Researcher: The target is a thiamine phosphate synthase/TenI domain-containing protein from Bacillaceae: MKLHLVTDGKHSSDLLISILADVHRYADAIHIREKDRSAGELAELVEILARKGVPKSKLIMNGRVDAAVRSGLAKVQLPAHGLPVKFVKEHYPYLGAGCSVHSVKEAIDREKDGADWLIAGHVFQTDSKNGLEPKGISFLQTICESVSIPVYAIGGVAPDVLPELKKLKVAGAAVMSYVFSADKPVDAAKELARKLKGGTADEDIL

The starting nanobody, numbered sequentially like the target, is: DVQLQESGGGLVQAGGSLRLSCAASGSISDQLFTGWWRQAPGKEREFVARINSRPRSYLADSVKGRFTISIDSAENTLALQMNRLKPEDTAVYYCFAMDWDEYWGQGTQVTVSS

Computed backbone of the complex, before any changes:
């Protein structure tokens, strides 16, 4: 399973760069979700990250297709109510384009319209691990059975739910607050990466 | 890590056809998509075509109706059929594959003479 990290817009540039310079090693993708930054600030952020050793190929621009193109990024994540994926594919056919979806119908429609992957949420709708809902798992399972493109789970994802996700045919998980609101974001990312890559049936035999 | 190897480039007269092939060391069907870019002398690389495993394809406007992209899952190869070639199609053609990493071939020369 793959690990996506999603920035939360709550860090200064210096702190965000410091965090990402370390955590990228434990992630397969990093979504730059920084709503309060200009296109120029986003482009500068991307260049600084590249100089710090973060491959541009790991970076995904959230919502801002123009900023992705200006920064030389190859991937975008489209919000449910943002630019249609059909439009993005027509005008920027070289971009990898993921879609955020909140229903089975949206998932089917976005695949039909040319999405390369889906992020489905919110799967676990509580701020507390004690409040995790099995209902979100059935929603995610139905999406995975209804589409053939990769599906990633988002919303309330933490280490304790990863074994349950592995039983589904999800391609991975997208995580925002568990990492970026943690006291030690690097340690949180390491933990998630280890459990996503090491939590197989073979480990259960031990 | 996917390794990509292009073949099928060469010299062809204008109006002719060529078929490029790209062999991969890893599963092409496991990629988000695969495709072709090209670079003419003194120009930047430009997108030619992409395809995914469903399949769904997209082509650059300059090649629509002349080029066709396909995947052979059994042979694990990507192909580009190029028909009605023009001198402006002269370039080095690069195979690429995209997952969360990007993989590129070494390139194959296509030369279209008038």
């Amino acid at each position: 399973m793959k690990l996506h990290l999603v920035t939360d817009g709550k860090h200064s540039s210096d702190l965000l760069i410091s965090i990402l310079a370390d955590v990228h090693r434990y992630a397969d993708a990093i979504h730059i979700r920084e709503k309060d930054r200009s296109a120029g600030e986003l482009a500068e952020l991307v260049e600084i990250l590249a100089r710090k050793g973060v491959p541009k190929s790991k970076l995904i621009m959230n919502g801002r297709v123009d900023a992705a193109v200006r920064s030389g990024l190859a991937k975008v994540q489209l919000p449910a109510h943002g630019l249609p994926v059909k439009f993005v594919k027509e005008h920027y056919p070289y971009l990898g384009a993921g879609c955020s979806v909140h229903s089975v119908k949206e998932a089917i429609d976005r695949e039909k319209d040319g999405a390369d992957w889906l992020i489905a949420g919110h799967v676990f709708q509580t701020d507390s691990k004690n409040g995790l809902e099995p209902k979100g798992i059935s929603f995610l399972q139905t999406i995975c059975e209804s589409v053939s493109i990769p599906v990633y789970a988002i919303g309330g994802v933490a280490p304790d739910v990863l074994p349950e996700l592995k039983k589904l045919k999800v391609a991975g998980a997208a995580v925002m607050s568990y990492v970026f609101s943690a006291d030690k974001p690097v340690d949180a990312a390491k933990e998630l990466a280890r459990k996503l890559k090491g939590g197989t049936a073979d480990e259960d035999i031990l | 890590d996917v390794q990509l190897q292009e073949s099928g480039g060469g010299l062809v007269q204008a109006g002719g056809s060529l078929r490029l092939s790209c062999a991969a060391s890893g599963s092409i069907s496991d990629q988000l998509f695969t495709g072709w870019w090209r670079q003419a002398p003194g120009k930047e690389r430009e997108f030619v075509a992409r395809i995914n495993s469903r399949p769904r394809s997209y082509l650059a406007d300059s090649v629509k109706g002349r080029f066709t992209i396909s995947i052979d899952s059994a042979e694990n190869t990507l192909a580009l059929q190029m028909n009605r070639l023009k001198p402006e199609d002269t370039a080095v053609y690069y195979c690429f594959a995209m997952d969360w990493d990007e993989y590129w071939g070494q390139g194959t020369q296509v030369t279209v003479s008038s």

Modeller: The structures and binding effects here, however plausible, are computed rather than measured.

Researcher: What does F33→W in the binder's CDR1 do?

Modeller: Computed binding goes down sharply. F33 rests against target L95, G96 and D116, whereas the tryptophan design has no reliable placement. The larger ring may not fit.

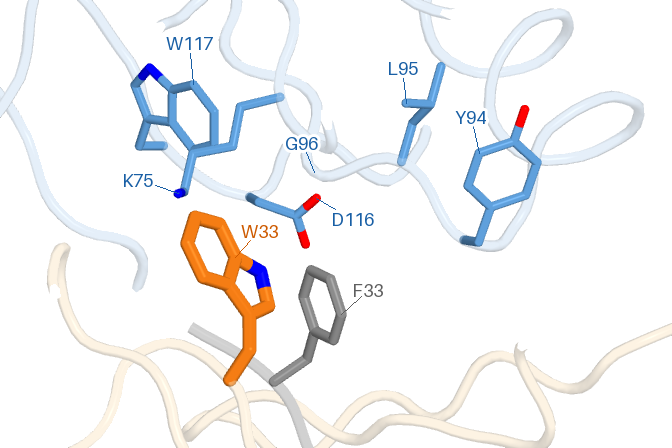
Binder F33→W near target L95, G96 and D116, with the old side chain gray, the new orange and target residues blue. The close-ups each come from a single predicted structure, whose polar contacts are dashed; the description keeps to bonds found in a majority of the models.

Researcher: Back on the starting design, what about R50→E in CDR2 with D99→E in CDR3?

Modeller: The pair is predicted to destabilize the complex greatly. Binder R50 and D99 form salt bridges with target D116 and K2, respectively. The new arrangement is uncertain; E50 might repel D116, but either mutation could be responsible.

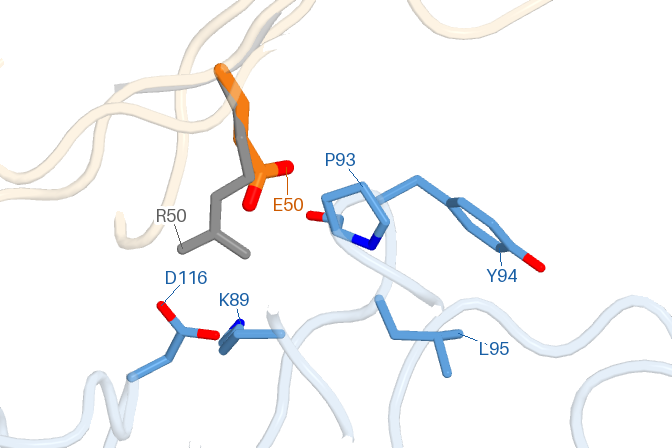
Binder R50→E, overlaid on the earlier pose, near target K89 and D116.

Researcher: And R54→A in CDR2?

Modeller: This design is predicted to bind more tightly and becomes the best design so far. Alanine gives up arginine's salt bridge to target E111 and hydrogen bond to S148, but still touches E111. Meanwhile, binder N52 gains hydrogen bonds to target D116 and the A115 backbone, suggesting that a smaller side chain lets the loop settle better.

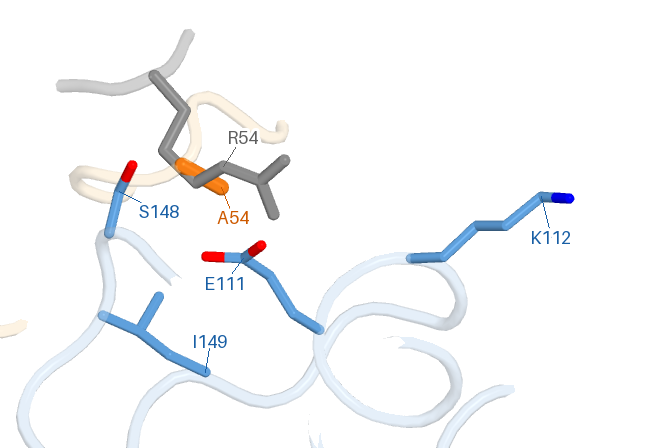
Binder R54→A beside target E111 and S148.

Researcher: What if that alanine is then shortened, A54→G?

Modeller: Computed binding goes down, so alanine stays. Glycine only grazes target E111, S148 and I149, and binder Y58 loses contact with target P93. Alanine's methyl group probably supplies useful packing against E111 and steadies the loop.

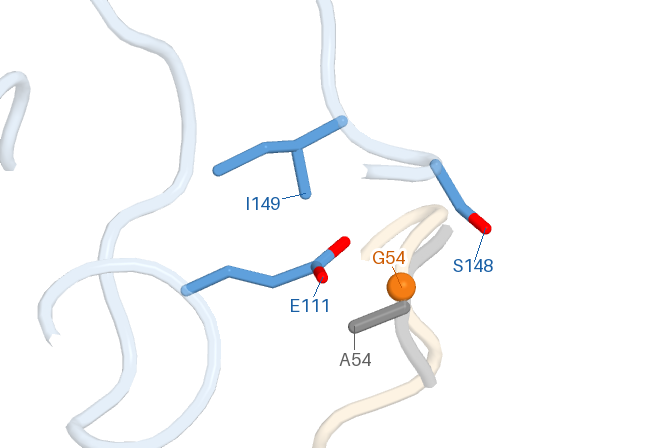
Binder A54→G beside target E111, S148 and I149.

Researcher: How do R50→Q and S53→A, both in CDR2, fare together?

Modeller: They are predicted to stabilize the complex, and both carry forward. Binder R50 bridges to target D116 and bonds to the L95 backbone, but lies near positively charged K89. Neutral Q50 instead hydrogen-bonds to the target backbone at P93 and Y94. Binder A53 nestles against target I149, which serine only brushed. Relieved repulsion and better packing could both contribute.

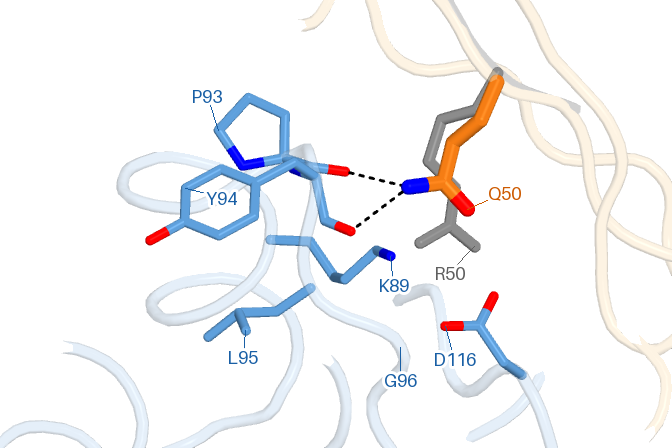
Binder R50→Q among target K89, P93, Y94 and D116.

Researcher: Building on that, what about N52→S with A54→L?

Modeller: Computed binding falls steeply. No dependable pose emerges, so the cause is unclear. Serine may fail to reach target A115 and D116, or leucine may crowd the space beside target E111.

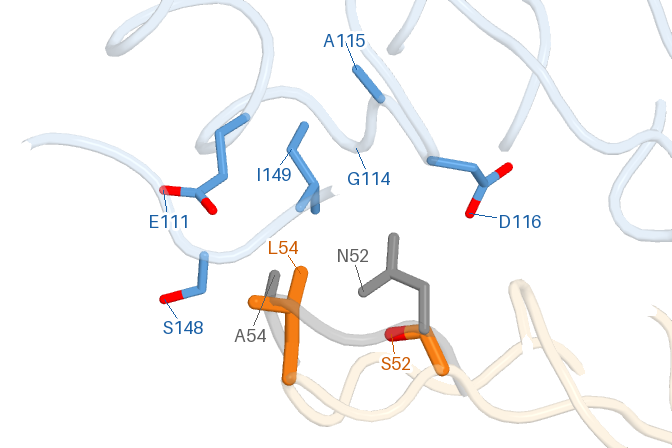
Binder N52→S and A54→L near target E111, A115 and D116.

Researcher: What does reversing a CDR2 charge with R56→E do?

Modeller: That design is predicted to bind much more weakly. Arginine donates a hydrogen bond to the target's K112 backbone, which glutamate cannot do. E56 makes only glancing contact and may be repelled by target E111. Binder Q50 also loses its bond to target Y94.

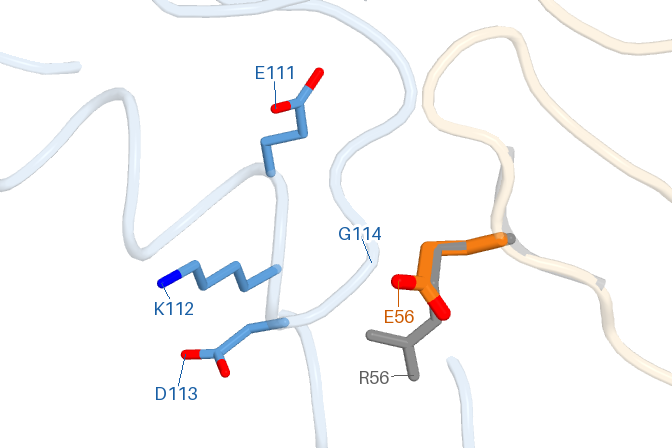
Binder R56→E beside target E111, K112 and G114.

Researcher: And Y58→V, further along CDR2?

Modeller: Computed binding is essentially unchanged, and the best design so far keeps tyrosine. Valine lies against target K89 and P93 just as tyrosine does, so a smaller nonpolar group seems sufficient. Binder Q50's bond to target Y94 disappears without evident cost.

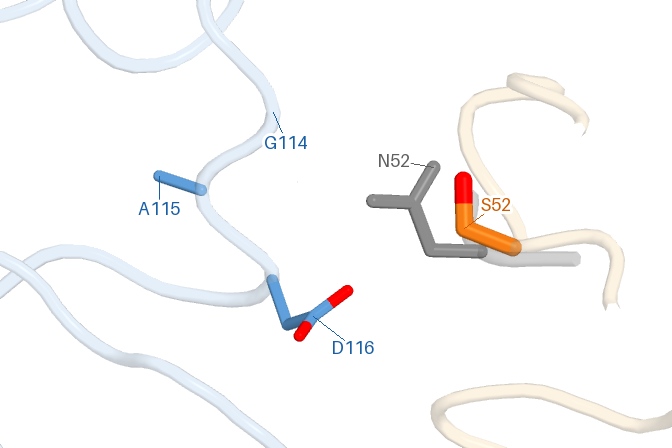
Binder N52→S near target G114, A115 and D116.

Researcher: Returning to the best design so far, what about N52→S with the CDR3 mutation E102→R?

Modeller: The combination is predicted to destabilize the complex severely. Beforehand, binder N52 bonds to target A115 and D116, and binder E102 touches target S57. Afterwards the placement is unreliable. Both designs containing S52 fare badly, though neither isolates it.

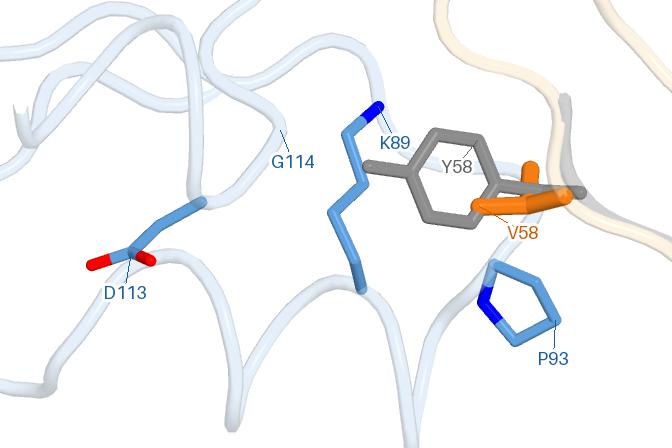
Binder Y58→V beside target K89 and P93.

Researcher: How about F33→Y with N52→K?

Modeller: Computed binding drops a long way, leaving no trustworthy pose. Binder F33 and N52 both meet target D116, so an added hydroxyl and a long lysine might overcrowd that patch despite lysine's complementary charge.

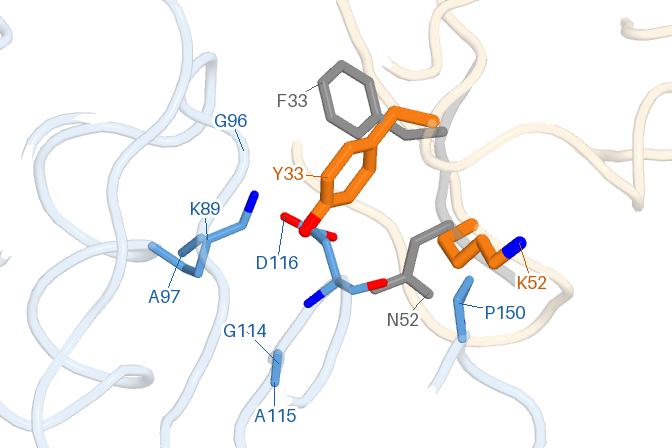
Binder F33→Y and N52→K, overlaid on the earlier pose, near target G96, A115 and D116.

Researcher: What happens with Q50→F alone?

Modeller: The nanobody is predicted to bind far more weakly. Phenylalanine leans on target Y94 but cannot make glutamine's backbone hydrogen bonds, and binder A53 loses its contact with target I149. That exposed backbone appears to need a polar partner.

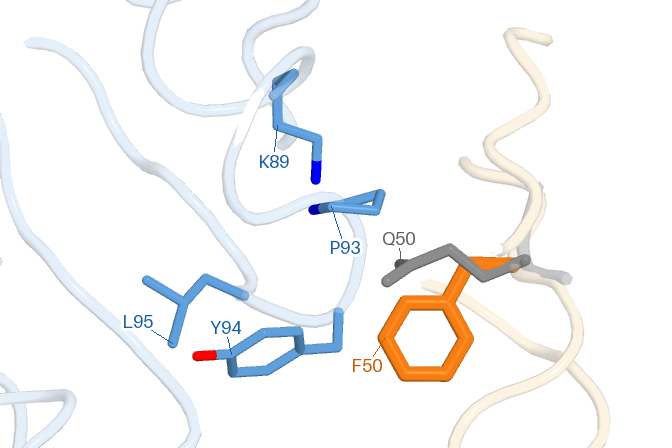
Binder Q50→F beside target P93 and Y94.

Researcher: And Q50→F together with W100→S in CDR3?

Modeller: Computed binding ends up far below that of the best design so far, with no clear placement. Binder W100 nestles among target K2, H4, A29, I60, K75, W117 and Y152, and hydrogen-bonds to Y152. Serine could hardly fill that space, but Q50→F is already damaging alone, so the cost of losing tryptophan is unknown.

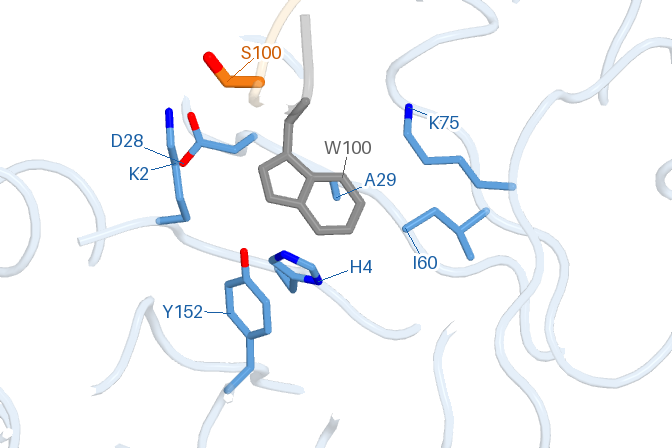
Binder W100→S, overlaid on the earlier pose, among target H4, I60, K75 and Y152.

Researcher: What about Y58→R with L59→F in CDR2?

Modeller: These mutations are predicted to destabilize the complex. Binder R58 keeps the contacts with target K89 and P93 but brings a positive charge close to that lysine, a plausible penalty. Binder L59 only skims target P93 and F59 makes no lasting contact, though it could act indirectly.

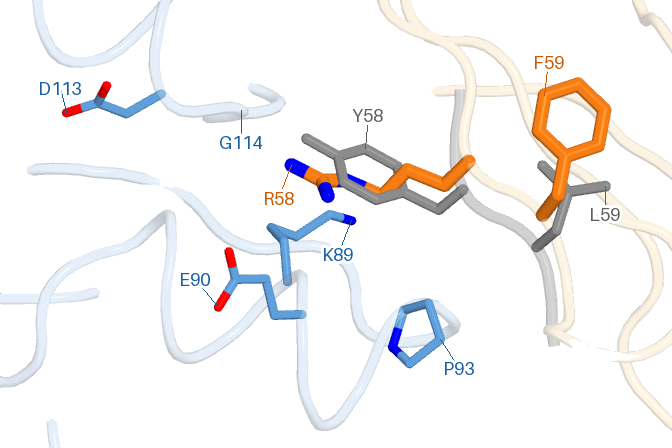
Binder Y58→R and L59→F with target K89 and P93.

Researcher: And N52→R with L59→A?

Modeller: This design is predicted to bind much more weakly, and its pose is unresolved. Since binder L59 hardly engages the target, disrupting N52's hydrogen bonds is the likelier explanation, but the effects aren't separated.

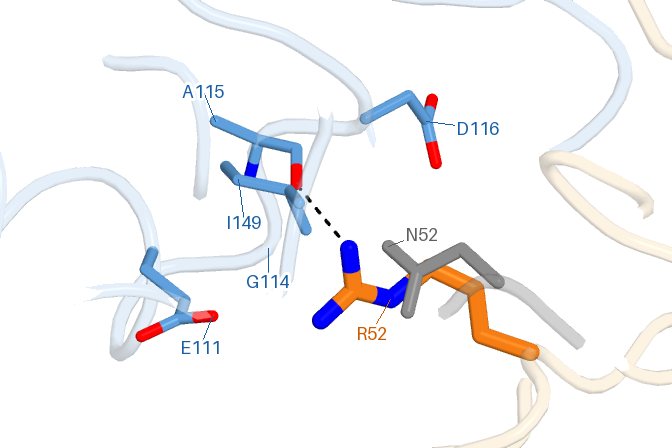
Binder N52→R near target E111, A115 and D116.

Researcher: What does N52→T do by itself?

Modeller: Computed binding goes down heavily. Threonine loses the hydrogen bonds to target A115 and D116, scarcely reaching the latter. Binder W37, A53 and A54 also lose their contacts with target Y94, I149 and E111, respectively. Binder R56 gains contacts with target G114 and the E111 backbone, without compensating. Asparagine seems to hold the surrounding interface in place.

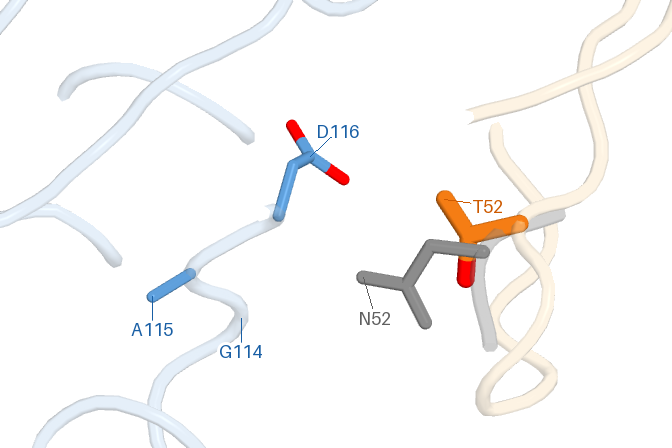
Binder N52→T beside target G114, A115 and D116.

Researcher: And Y58→F?

Modeller: Computed binding goes up, making this the best design so far. The ring retains target K89 and P93 and adds G114, which binder R56 now touches too. Binder Q50 exchanges its hydrogen bond to target Y94 for packing. Removing the hydroxyl may let the ring sit more snugly.

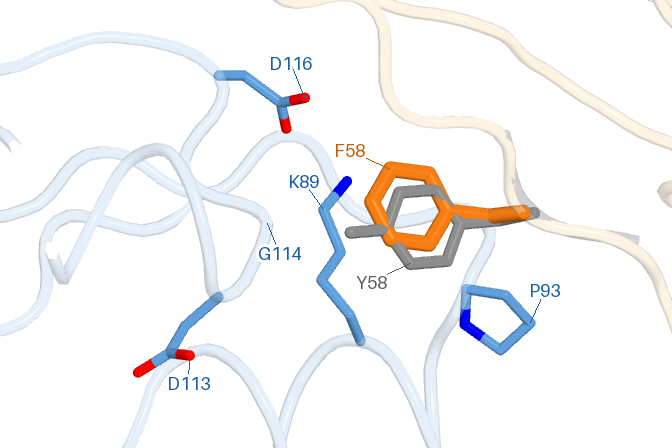
Binder Y58→F beside target K89, P93 and G114.

Researcher: Which design is best overall?

Modeller: The one carrying R50→Q, S53→A, R54→A and Y58→F, which is predicted to bind far more tightly than the start, with a confidently modelled interface: DVQLQESGGGLVQAGGSLRLSCAASGSISDQLFTGWWRQAPGKEREFVAQINAAPRSFLADSVKGRFTISIDSAENTLALQMNRLKPEDTAVYYCFAMDWDEYWGQGTQVTVSS

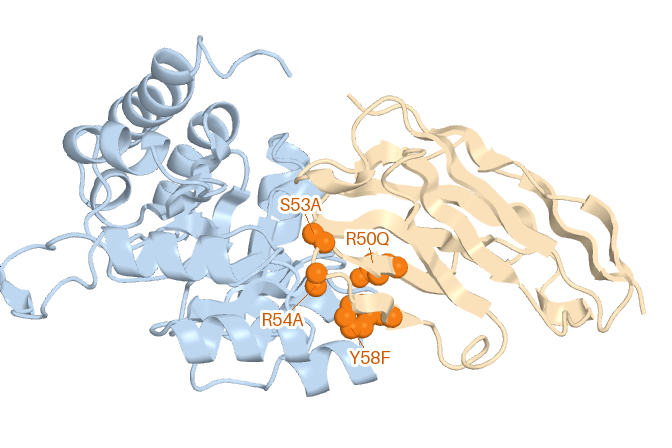
The final complex, with the target pale blue, the binder pale orange and side chains that differ from the start as orange spheres.

Researcher: What does this target want from a binder?

Modeller: The predictions favor a CDR2 that hydrogen-bonds to the target's backbone: binder Q50 to target P93, binder R56 to target K112, and binder N52 to target A115, with a further bond to D116. Around those, they favor alanine at binder positions 53 and 54 and an uncharged side chain at 58, with phenylalanine the best tried. Q50 and A53 enter together, so their gain is shared.

Binder F33 covers target G96 and D116, framework W37 and F47 meet target Y94, and binder W100 fills the site around target Y152. The case for W37, F47 and W100 rests on modelled contacts rather than isolated mutations.

In the binder, the predictions discourage replacing N52, or placing tryptophan at 33, phenylalanine at 50, glycine at 54 or glutamate at 56. More tentatively, they favor keeping positive charge away from target K89.